Side-chain changes in a minibinder against limonene-1,2-epoxide hydrolase

The surface this binder covers on limonene-1,2-epoxide hydrolase takes in a glycine-rich helix, a loop bearing a tryptophan, and another helix near the end of the chain. The binder has 69 residues and meets this surface mainly through its second helix. All structures and binding outcomes here come from computer models, not measurements.

Target sequence: MPSKKYSAYEGAEPYFELVRRALGDLVDGEHFFDIAADDIAYEVRYDLGWPRVVRGRADLMGQFGGYVGSIRIRSADKLIVNRADNGRVVVIEYEVHGTILATGAKYENRFCSIIELENRKITHWRDYMDSHAAWNALTASIA

Starting binder sequence: SEEEEVEIMEEIIEILEKIFRILEEILEELKKKGNEGGKEIIRIVALMIFHASFQIYYLEHRLERSEED

Backbone model:
């Protein structure tokens, strides 16, 4: 029976589905938070006010809580997956199409994420995006 | 301790809510001025408002998980 354990994060479900598709049979778990290692290091490689590193699954879930309270992801697409020969590193490129909830502003971005896997879980995630697109969407004020 | 962390997070949420409202007032006053030099600071204030709200949601989720344990 579905417990709706992660229903609070539905606003980012398209992103979670894209990640599951990208990693496929390399990981164990049905949800992004289940495939994240307990001690995951999630690096934020853009300077827009977020912590540089989010450590641990609980802190990562808090961070996504902040995210879905602020941004709804309508869709995620344009996935490109490049896997290292040993299967321990996956590089993905993708687009995110969302809405800034406080303003209704359209948010369009392009990401490149470098994912490290160990024991069929994500142990490291380095996240890159178009910081200018994010700056414009997050700071757009219309008088 | 865990209890101290919860109390600190609740206090931070209250402070962030006050900061959020003050920042909104500042933003509206800056928009009324409409000067060219004000556009940069308007964007900075908008980003501060975004993060105040973001951190409130972050802390609320952390508190919900703490209560479940």
């Amino acid at each position: 029976m579905p417990s709706k354990k992660y229903s609070a994060y539905e606003g980012a479900e398209p992103y979670f589905e894209l990640v599951r598709r990208a990693l496929g049979d390399l990981v164990d778990g049905e949800h992004f938070f289940d495939i994240a290692a307990d001690d995951i290091a999630y690096e934020v490689r853009y300077d827009l006010g977020w912590p540089r590193v989010v450590r641990g699954r609980a802190d990562l879930m808090g961070q996504f809580g902040g995210y879905v309270g602020s941004i709804r992801i309508r869709s995620a697409d344009k996935l490109i997956v490049n896997r290292a020969d040993n299967g321990r590193v996956v590089v993905i490129e993708y687009e995110v199409h969302g809405t800034i909830l406080a303003t209704g502003a359209k948010y369009e971005n392009r990401f490149c994420s470098i994912i490290e896997l160990e024991n069929r879980k994500i142990t490291h995630w380095r996240d890159y995006m178009d910081s200018h697109a994010a700056w414009n969407a997050l700071t757009a004020s219309i008088a | 301790s865990e209890e101290e962390e919860v109390e600190i997070m609740e206090e931070i949420i209250e402070i962030l809510e006050k900061i959020f409202r003050i920042l909104e007032e500042i933003l509206e006053e800056l928009k009324k001025k409409g000067n060219e030099g004000g556009k940069e600071i308007i964007r900075i204030v908008a980003l501060m408002i975004f993060h105040a709200s973001f951190q409130i949601y972050y802390l609320e989720h952390r508190l919900e998980r703490s209560e479940e344990d």

Each design alters the running best, initially the starting binder, and is compared with it. Changes carry forward only where stated.

The binder's Phe54 lies against target Trp50, Gln63, Gly66 and Tyr67. Would histidine in its place mature affinity? No, predicted affinity erodes. Histidine hydrogen-bonds to target Trp50 and the Tyr67 backbone but loses Gln63, suggesting that polar bonds here do not repay lost nonpolar packing.

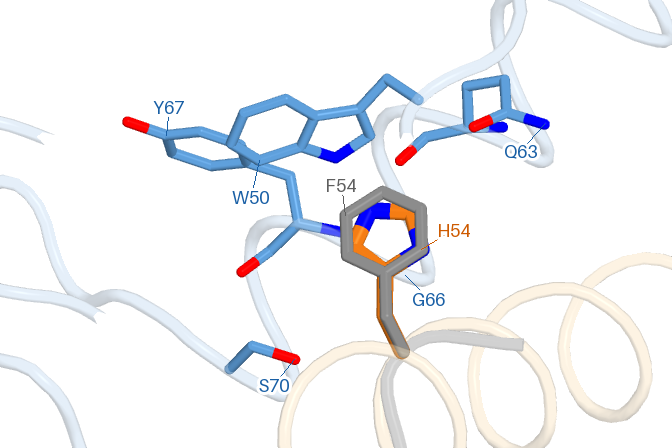
Histidine (orange) in place of Phe54 (gray), with target Trp50, Gln63, Gly66 and Tyr67 in blue. Only one of the repeated predictions is pictured each time, with dashes for its possible hydrogen bonds; only those that persist from model to model count as bonds in the text.

The binder's His51 hydrogen-bonds to the backbone of target Leu48 and rests on Gly49 and Trp50, while its Asp69 has no lasting contact. Is methionine in place of His51, with glutamine in place of Asp69, enhancing, neutral or detrimental? Strongly detrimental, by prediction. Methionine keeps the packing but lacks the hydrogen bond, the likeliest cost, since the glutamine stays uninvolved.

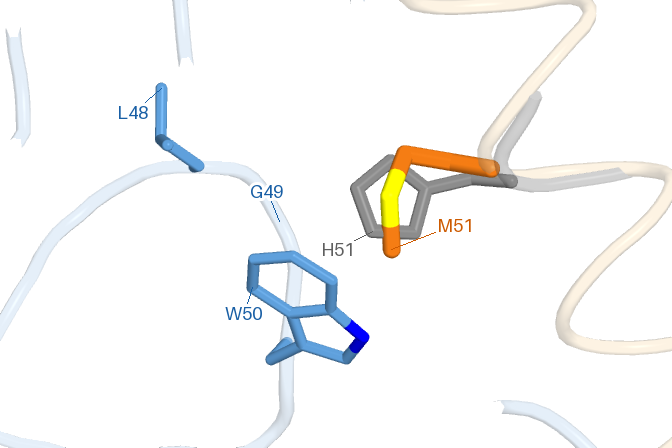
Methionine in place of His51, beside target Leu48, Gly49 and Trp50.

The binder's Phe50 nestles among target Trp50, Ser70, Ile71 and Leu138. Does aspartate in its place strengthen binding? No, predicted binding gets far weaker, and no reliable bound arrangement emerges. Burying a charge among largely nonpolar neighbours is probably costly.

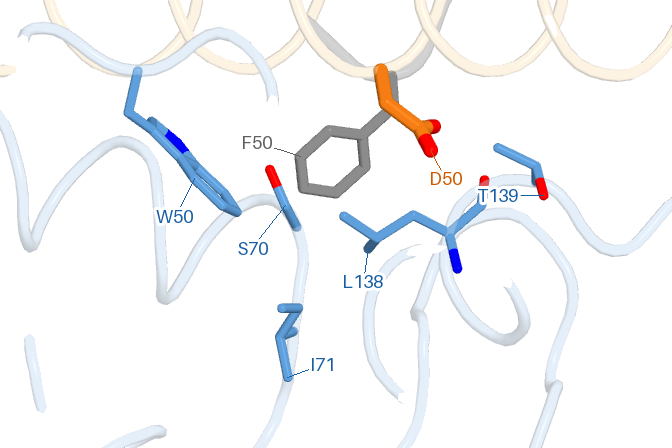
Aspartate in place of Phe50, overlaid on the earlier pose near target Trp50, Ile71 and Leu138.

The binder's Lys31 grazes target Ser141 and Ile142, and its Leu47 meets target Trp135, Leu138 and Thr139. What does glutamate in place of each, with valine in place of Phe54 beside target Trp50, do to affinity? It lowers predicted affinity sharply, leaving the binder's placement uncertain. Lost hydrophobic packing is plausible, though no single change can be blamed.

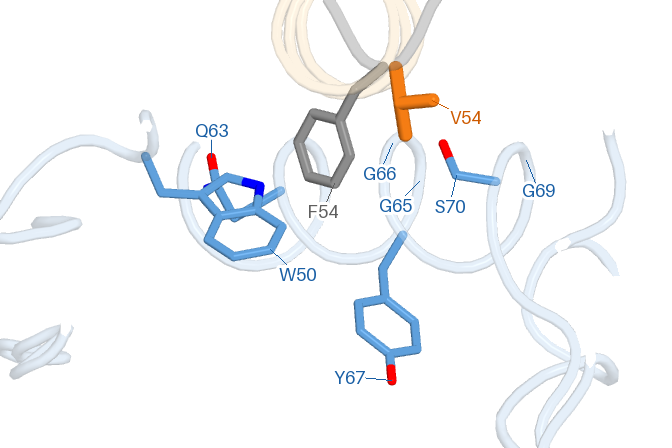
Valine in place of Phe54, overlaid on the earlier pose near target Trp50, Gly66 and Tyr67.

The binder's Arg43 leans on target Trp135 and hydrogen-bonds to Asn136 and Thr139; its Ile44 and Lys31 only brush the target. Will tyrosine in place of Arg43, alanine in place of Ile44 and arginine in place of Lys31 let it engage more strongly? No, much less strongly in the model, which finds no convincing complex. Losing Arg43's hydrogen bonds may contribute.

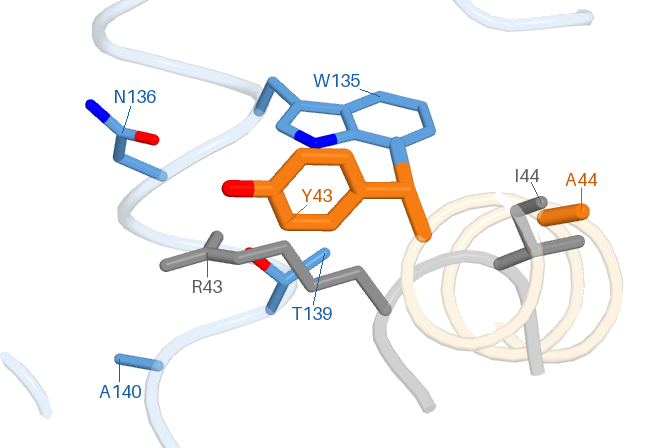
Tyrosine in place of Arg43 and alanine in place of Ile44, near target Trp135, Asn136 and Thr139.

The binder's Tyr57 covers target Gly66 and Gly69, its Phe54 meets target Trp50, and its Arg43 bonds to target Thr139. Would phenylalanine in place of Arg43, threonine in place of Phe54 and glutamate in place of Tyr57 mature affinity? No, computed affinity erodes severely. No dependable fit appears, perhaps because both ends of the interface are disturbed.

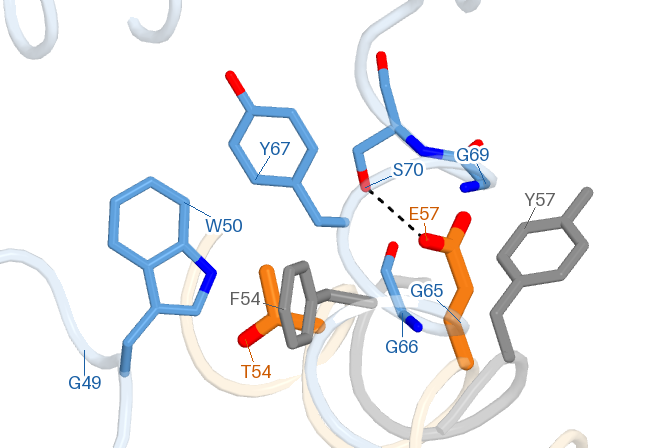
Threonine in place of Phe54 and glutamate in place of Tyr57, near target Trp50, Gly66 and Gly69.

How should threonine in place of His51, the partner of target Leu48's backbone, be classified? As highly detrimental to predicted affinity, with the binding geometry unresolved. Threonine can hydrogen-bond but is probably too short to reach.

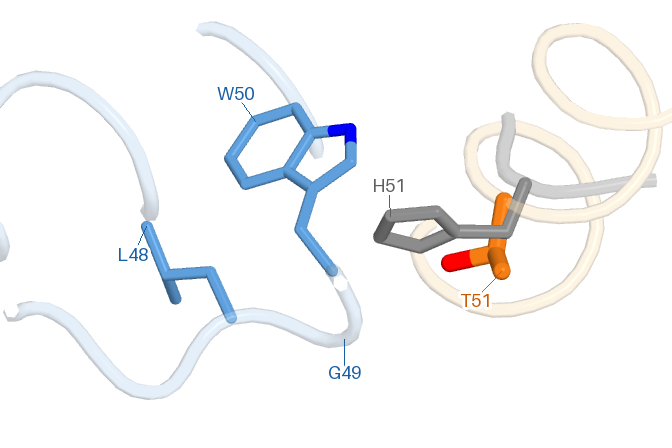
Threonine in place of His51, overlaid on the earlier pose near target Leu48, Gly49 and Trp50.

Neither Leu27, on the binder's first helix, nor Ile49, on its second, consistently touches the target. Does lysine in place of Leu27, with methionine in place of Ile49, strengthen binding? Yes, predicted binding strengthens, and both enter the running best. Neither new residue makes steady contact, so contacts do not explain the gain.

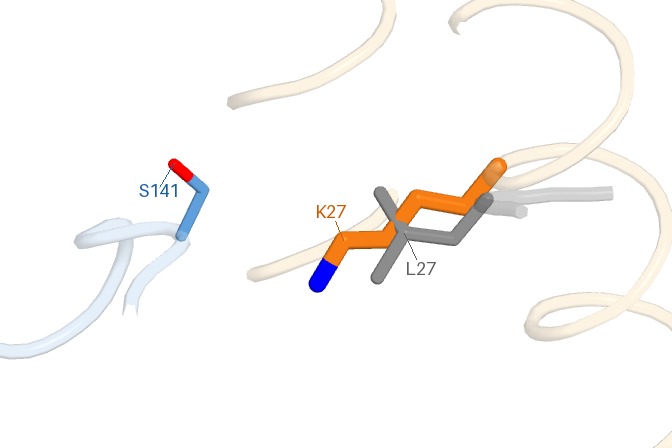
Lysine in place of Leu27, with target Ser141.

The binder's Lys31 skims target Ser141, its Arg43 bonds to target Asn136 and Thr139, and its Ala46 abuts that threonine. What do leucine in place of Lys31, asparagine in place of Arg43 and serine in place of Ala46 do to affinity? They lower it greatly in the model. Leucine makes no stable contact, and asparagine and serine preserve the packing, so the vanished arginine hydrogen bonds are a likely factor.

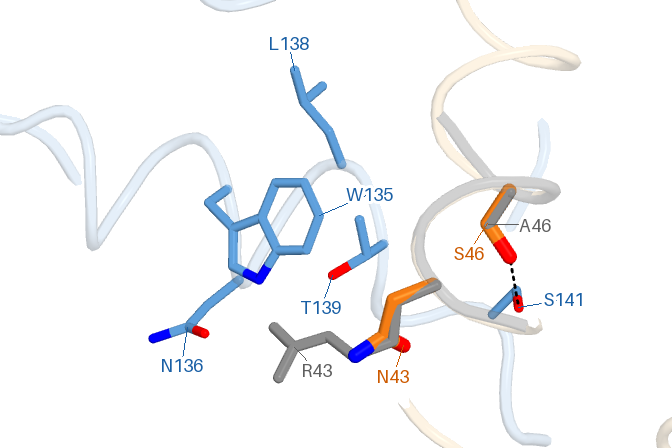
Asparagine in place of Arg43 and serine in place of Ala46, near target Trp135, Asn136 and Thr139.

The binder's His61 presses on target Tyr9 and Gly65. Will alanine in its place let the binder engage more strongly? Yes, by prediction, and it joins the running best. Alanine only brushes target Tyr9, Met61, Gly62 and Gly65; a small side chain may let the helices settle together more easily.

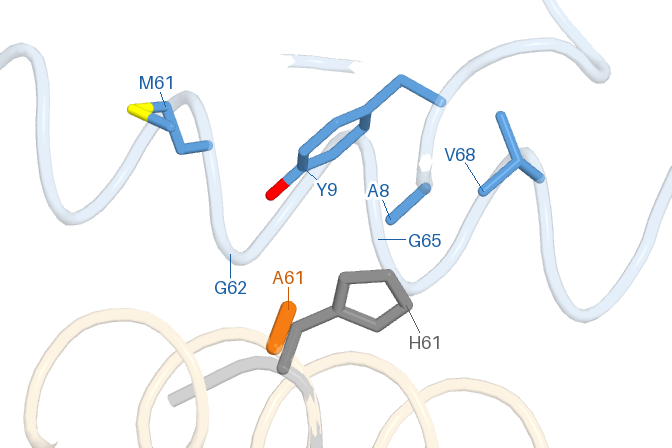
Alanine in place of His61, near target Tyr9, Met61, Gly62 and Gly65.

The binder's Ala46 touches target Thr139, its Leu47 target Trp135 and Leu138, and its Arg65 target Ala58 and Met61. Would asparagine in place of Ala46, phenylalanine in place of Leu47 and valine in place of Arg65 mature affinity? Yes, predicted affinity improves, and all three carry forward. Asparagine hydrogen-bonds to target Ser141 and the backbone of Thr139 and Ala140, phenylalanine additionally reaches target Leu48 and Thr139, and valine keeps arginine's partners. Elsewhere, binder Phe50 gains target Ile100, while binder Arg43 leaves target Trp135. New bonds and broader packing may both help, but their shares cannot be separated.

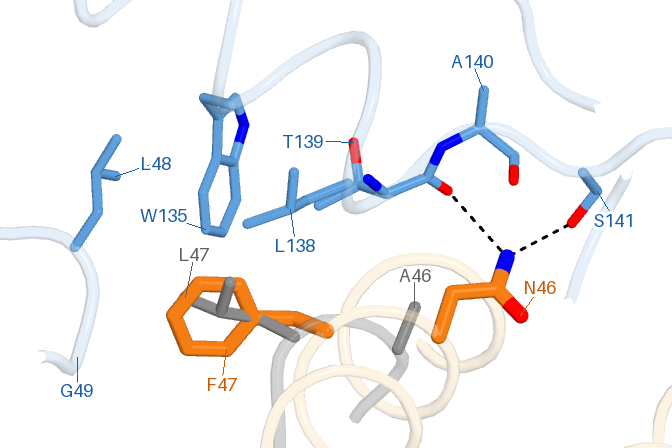
Phenylalanine in place of Leu47 and asparagine in place of Ala46, near target Leu48, Trp135, Thr139 and Ser141.

The binder's Ile44 now rests on target Trp135. Is methionine in its place enhancing, neutral or detrimental? Neutral in the model, so isoleucine stays. Methionine meets the same tryptophan, apparently offering equivalent nonpolar contact.

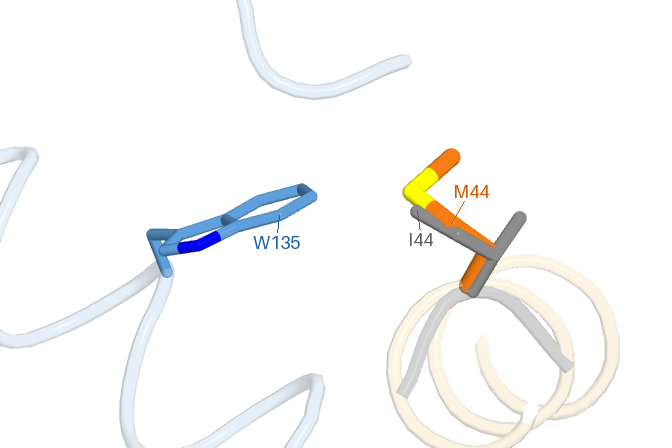
Methionine in place of Ile44, beside target Trp135.

The binder's Phe50 fills the pocket between target Trp50 and Leu138, its Tyr57 covers target Gly69, and its Tyr58 hydrogen-bonds to target Asp59. Do methionine in place of Phe50, histidine in place of Tyr57 and phenylalanine in place of Tyr58 strengthen binding? No, modelled binding gets much weaker. Histidine keeps its glycine contact, but methionine retains only target Leu138 and phenylalanine cannot bond to the aspartate. Either loss could matter.

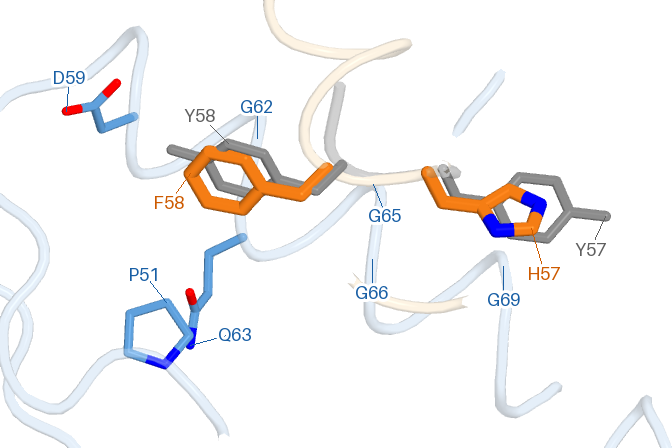
Phenylalanine in place of Tyr58 and histidine in place of Tyr57, near target Asp59, Gln63 and Gly69.

The binder's Asn46 bonds to target Thr139, Ala140 and Ser141, its Phe47 spans target Leu48, Trp135, Leu138 and Thr139, and its Ala61 grazes target Tyr9. What do alanine in place of Asn46, tyrosine in place of Phe47 and leucine in place of Ala61 do to affinity? Predicted affinity falls steeply. Asparagine's bonds disappear, tyrosine trades target Leu138 and Thr139 for backbone bonds to Leu48 and Gly49, and leucine presses on target Tyr9 and Gly65 as histidine did. Together these probably undo earlier gains.

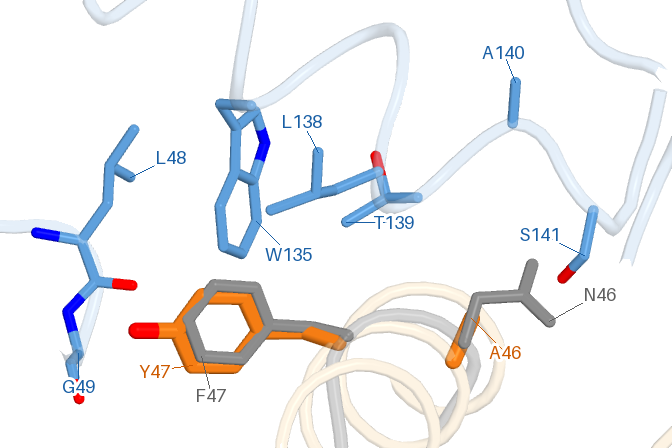
Tyrosine in place of Phe47 and alanine in place of Asn46, near target Leu48, Gly49, Trp135 and Thr139.

The binder's Phe50 contacts target Trp50, Ser70, Ile71, Ile100 and Leu138. Will tryptophan in its place give stronger engagement? No, far weaker engagement is predicted. The new ring keeps only target Trp50 and Leu138, and binder His51 loses its backbone bond, suggesting tryptophan is too bulky to seat properly.

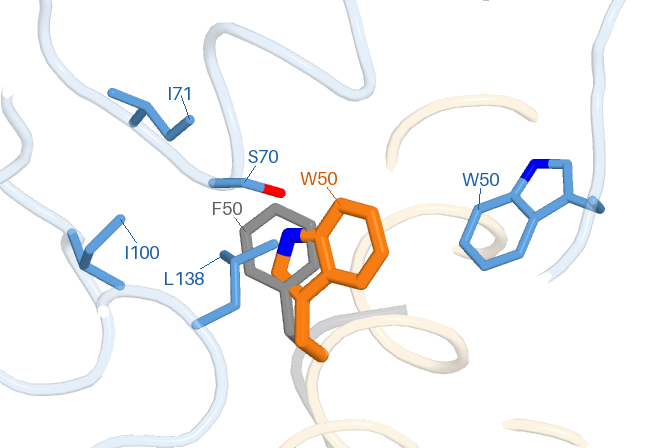
Tryptophan in place of Phe50, among target Trp50, Ile71, Ile100 and Leu138.

Ile15, on the binder's first helix, has no regular target partner. Would alanine in its place mature affinity? No, computed affinity stays flat, and isoleucine remains. Alanine also lies clear of the target, which probably explains the indifference.

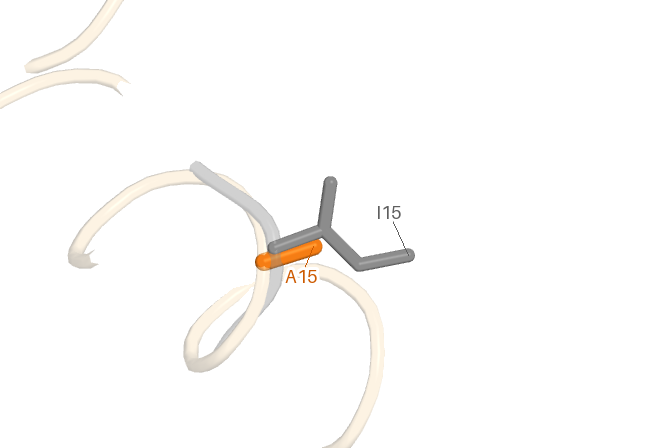
Alanine in place of Ile15, with no target residue close enough to draw.

The binder's Tyr58 hydrogen-bonds to target Asp59 and lies along Gly62 and Gln63. How should glutamate in its place be classified? As detrimental to predicted affinity. The packing survives but the bond goes, and glutamate's negative charge probably repels the aspartate.

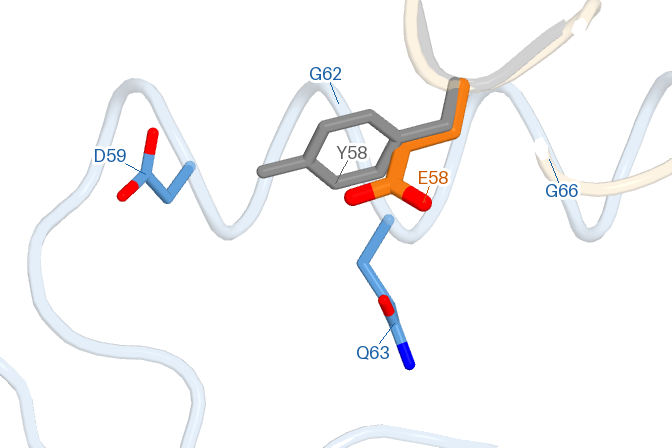
Glutamate in place of Tyr58, near target Asp59, Gly62 and Gln63.

The binder's Tyr57 lies over target Gly69, while its Glu68 and Asp69 lack lasting contacts. Does glycine in place of Tyr57, with glutamine in place of both Glu68 and Asp69, strengthen binding? No, predicted binding stays about the same, and none is kept. Glycine just skims the target helix, while binder Phe20, Asn46 and Phe47 gain contacts with target Ala102, Thr103 and Leu138, respectively. The tyrosine may be dispensable, or these may compensate.

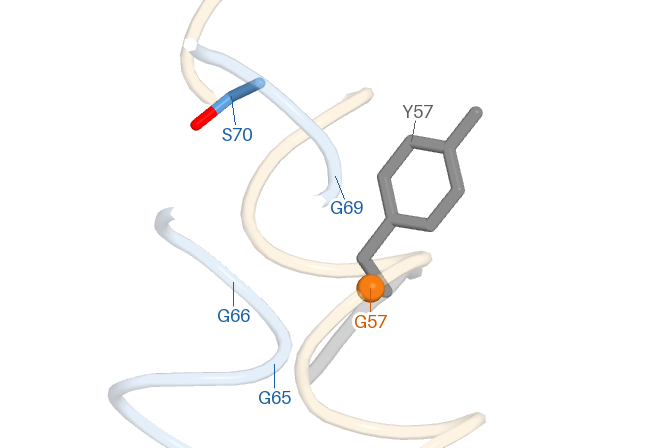
Glycine in place of Tyr57, near target Gly65, Gly66, Gly69 and Ser70.

The binder's Asn46 bonds to target Thr139, Ala140 and Ser141, its Phe54 lies against target Trp50 and Tyr67, and its Tyr57 covers target Gly69. What does glutamine in place of both Asn46 and Tyr57, with leucine in place of Phe54, do to affinity? It lowers modelled affinity drastically, leaving no trustworthy placement. Losing the phenyl ring is a plausible contributor, since every design replacing Phe54 fares worse.

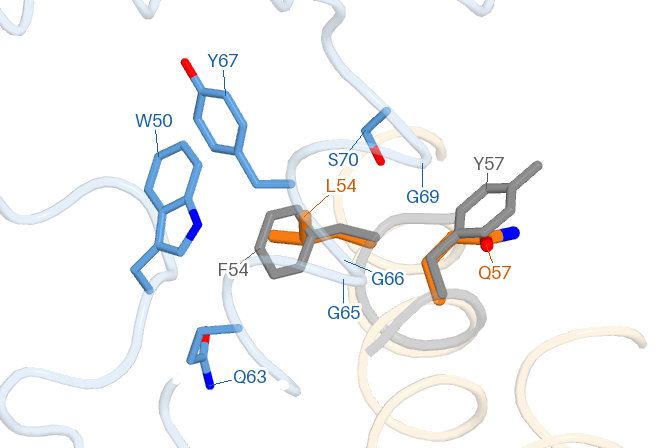
Leucine in place of Phe54 and glutamine in place of Tyr57, near target Trp50, Gly66, Tyr67 and Gly69.

The best design overall carries Lys27, Asn46, Phe47, Met49, Ala61 and Val65. Its interface is modelled with confidence, and it is predicted to bind far better than the start.

Its sequence: SEEEEVEIMEEIIEILEKIFRILEEIKEELKKKGNEGGKEIIRIVNFMMFHASFQIYYLEARLEVSEED

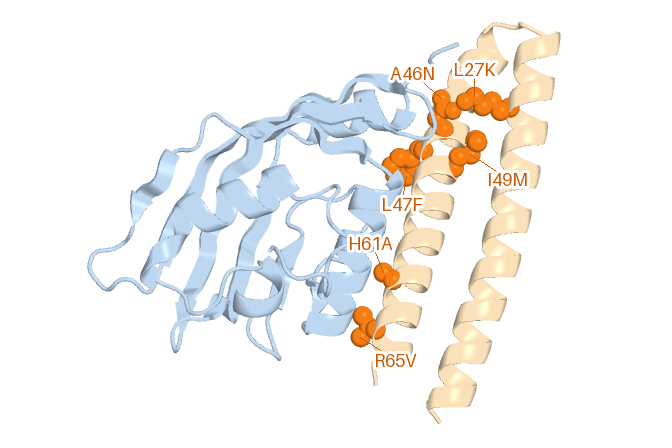
The final complex, with the target pale blue, the binder pale orange and side chains differing from the start as orange spheres.

The predictions favor a binder built around phenylalanines at positions 50 and 54, both against target Trp50, and a His51 that bonds to the backbone of target Leu48. Around this core they favor binder Tyr58 and Arg62 facing target Asp59, arginine at 43 and a small alanine at 61. Binder Asn46, Phe47 and Val65 are supported only as a group, as are Lys27 and Met49, while positions 15, 44 and probably 57 allow some freedom. The predictions argue against polar or differently sized replacements for the central phenylalanines, against giving up His51's hydrogen bond, and against an acidic side chain beside target Asp59.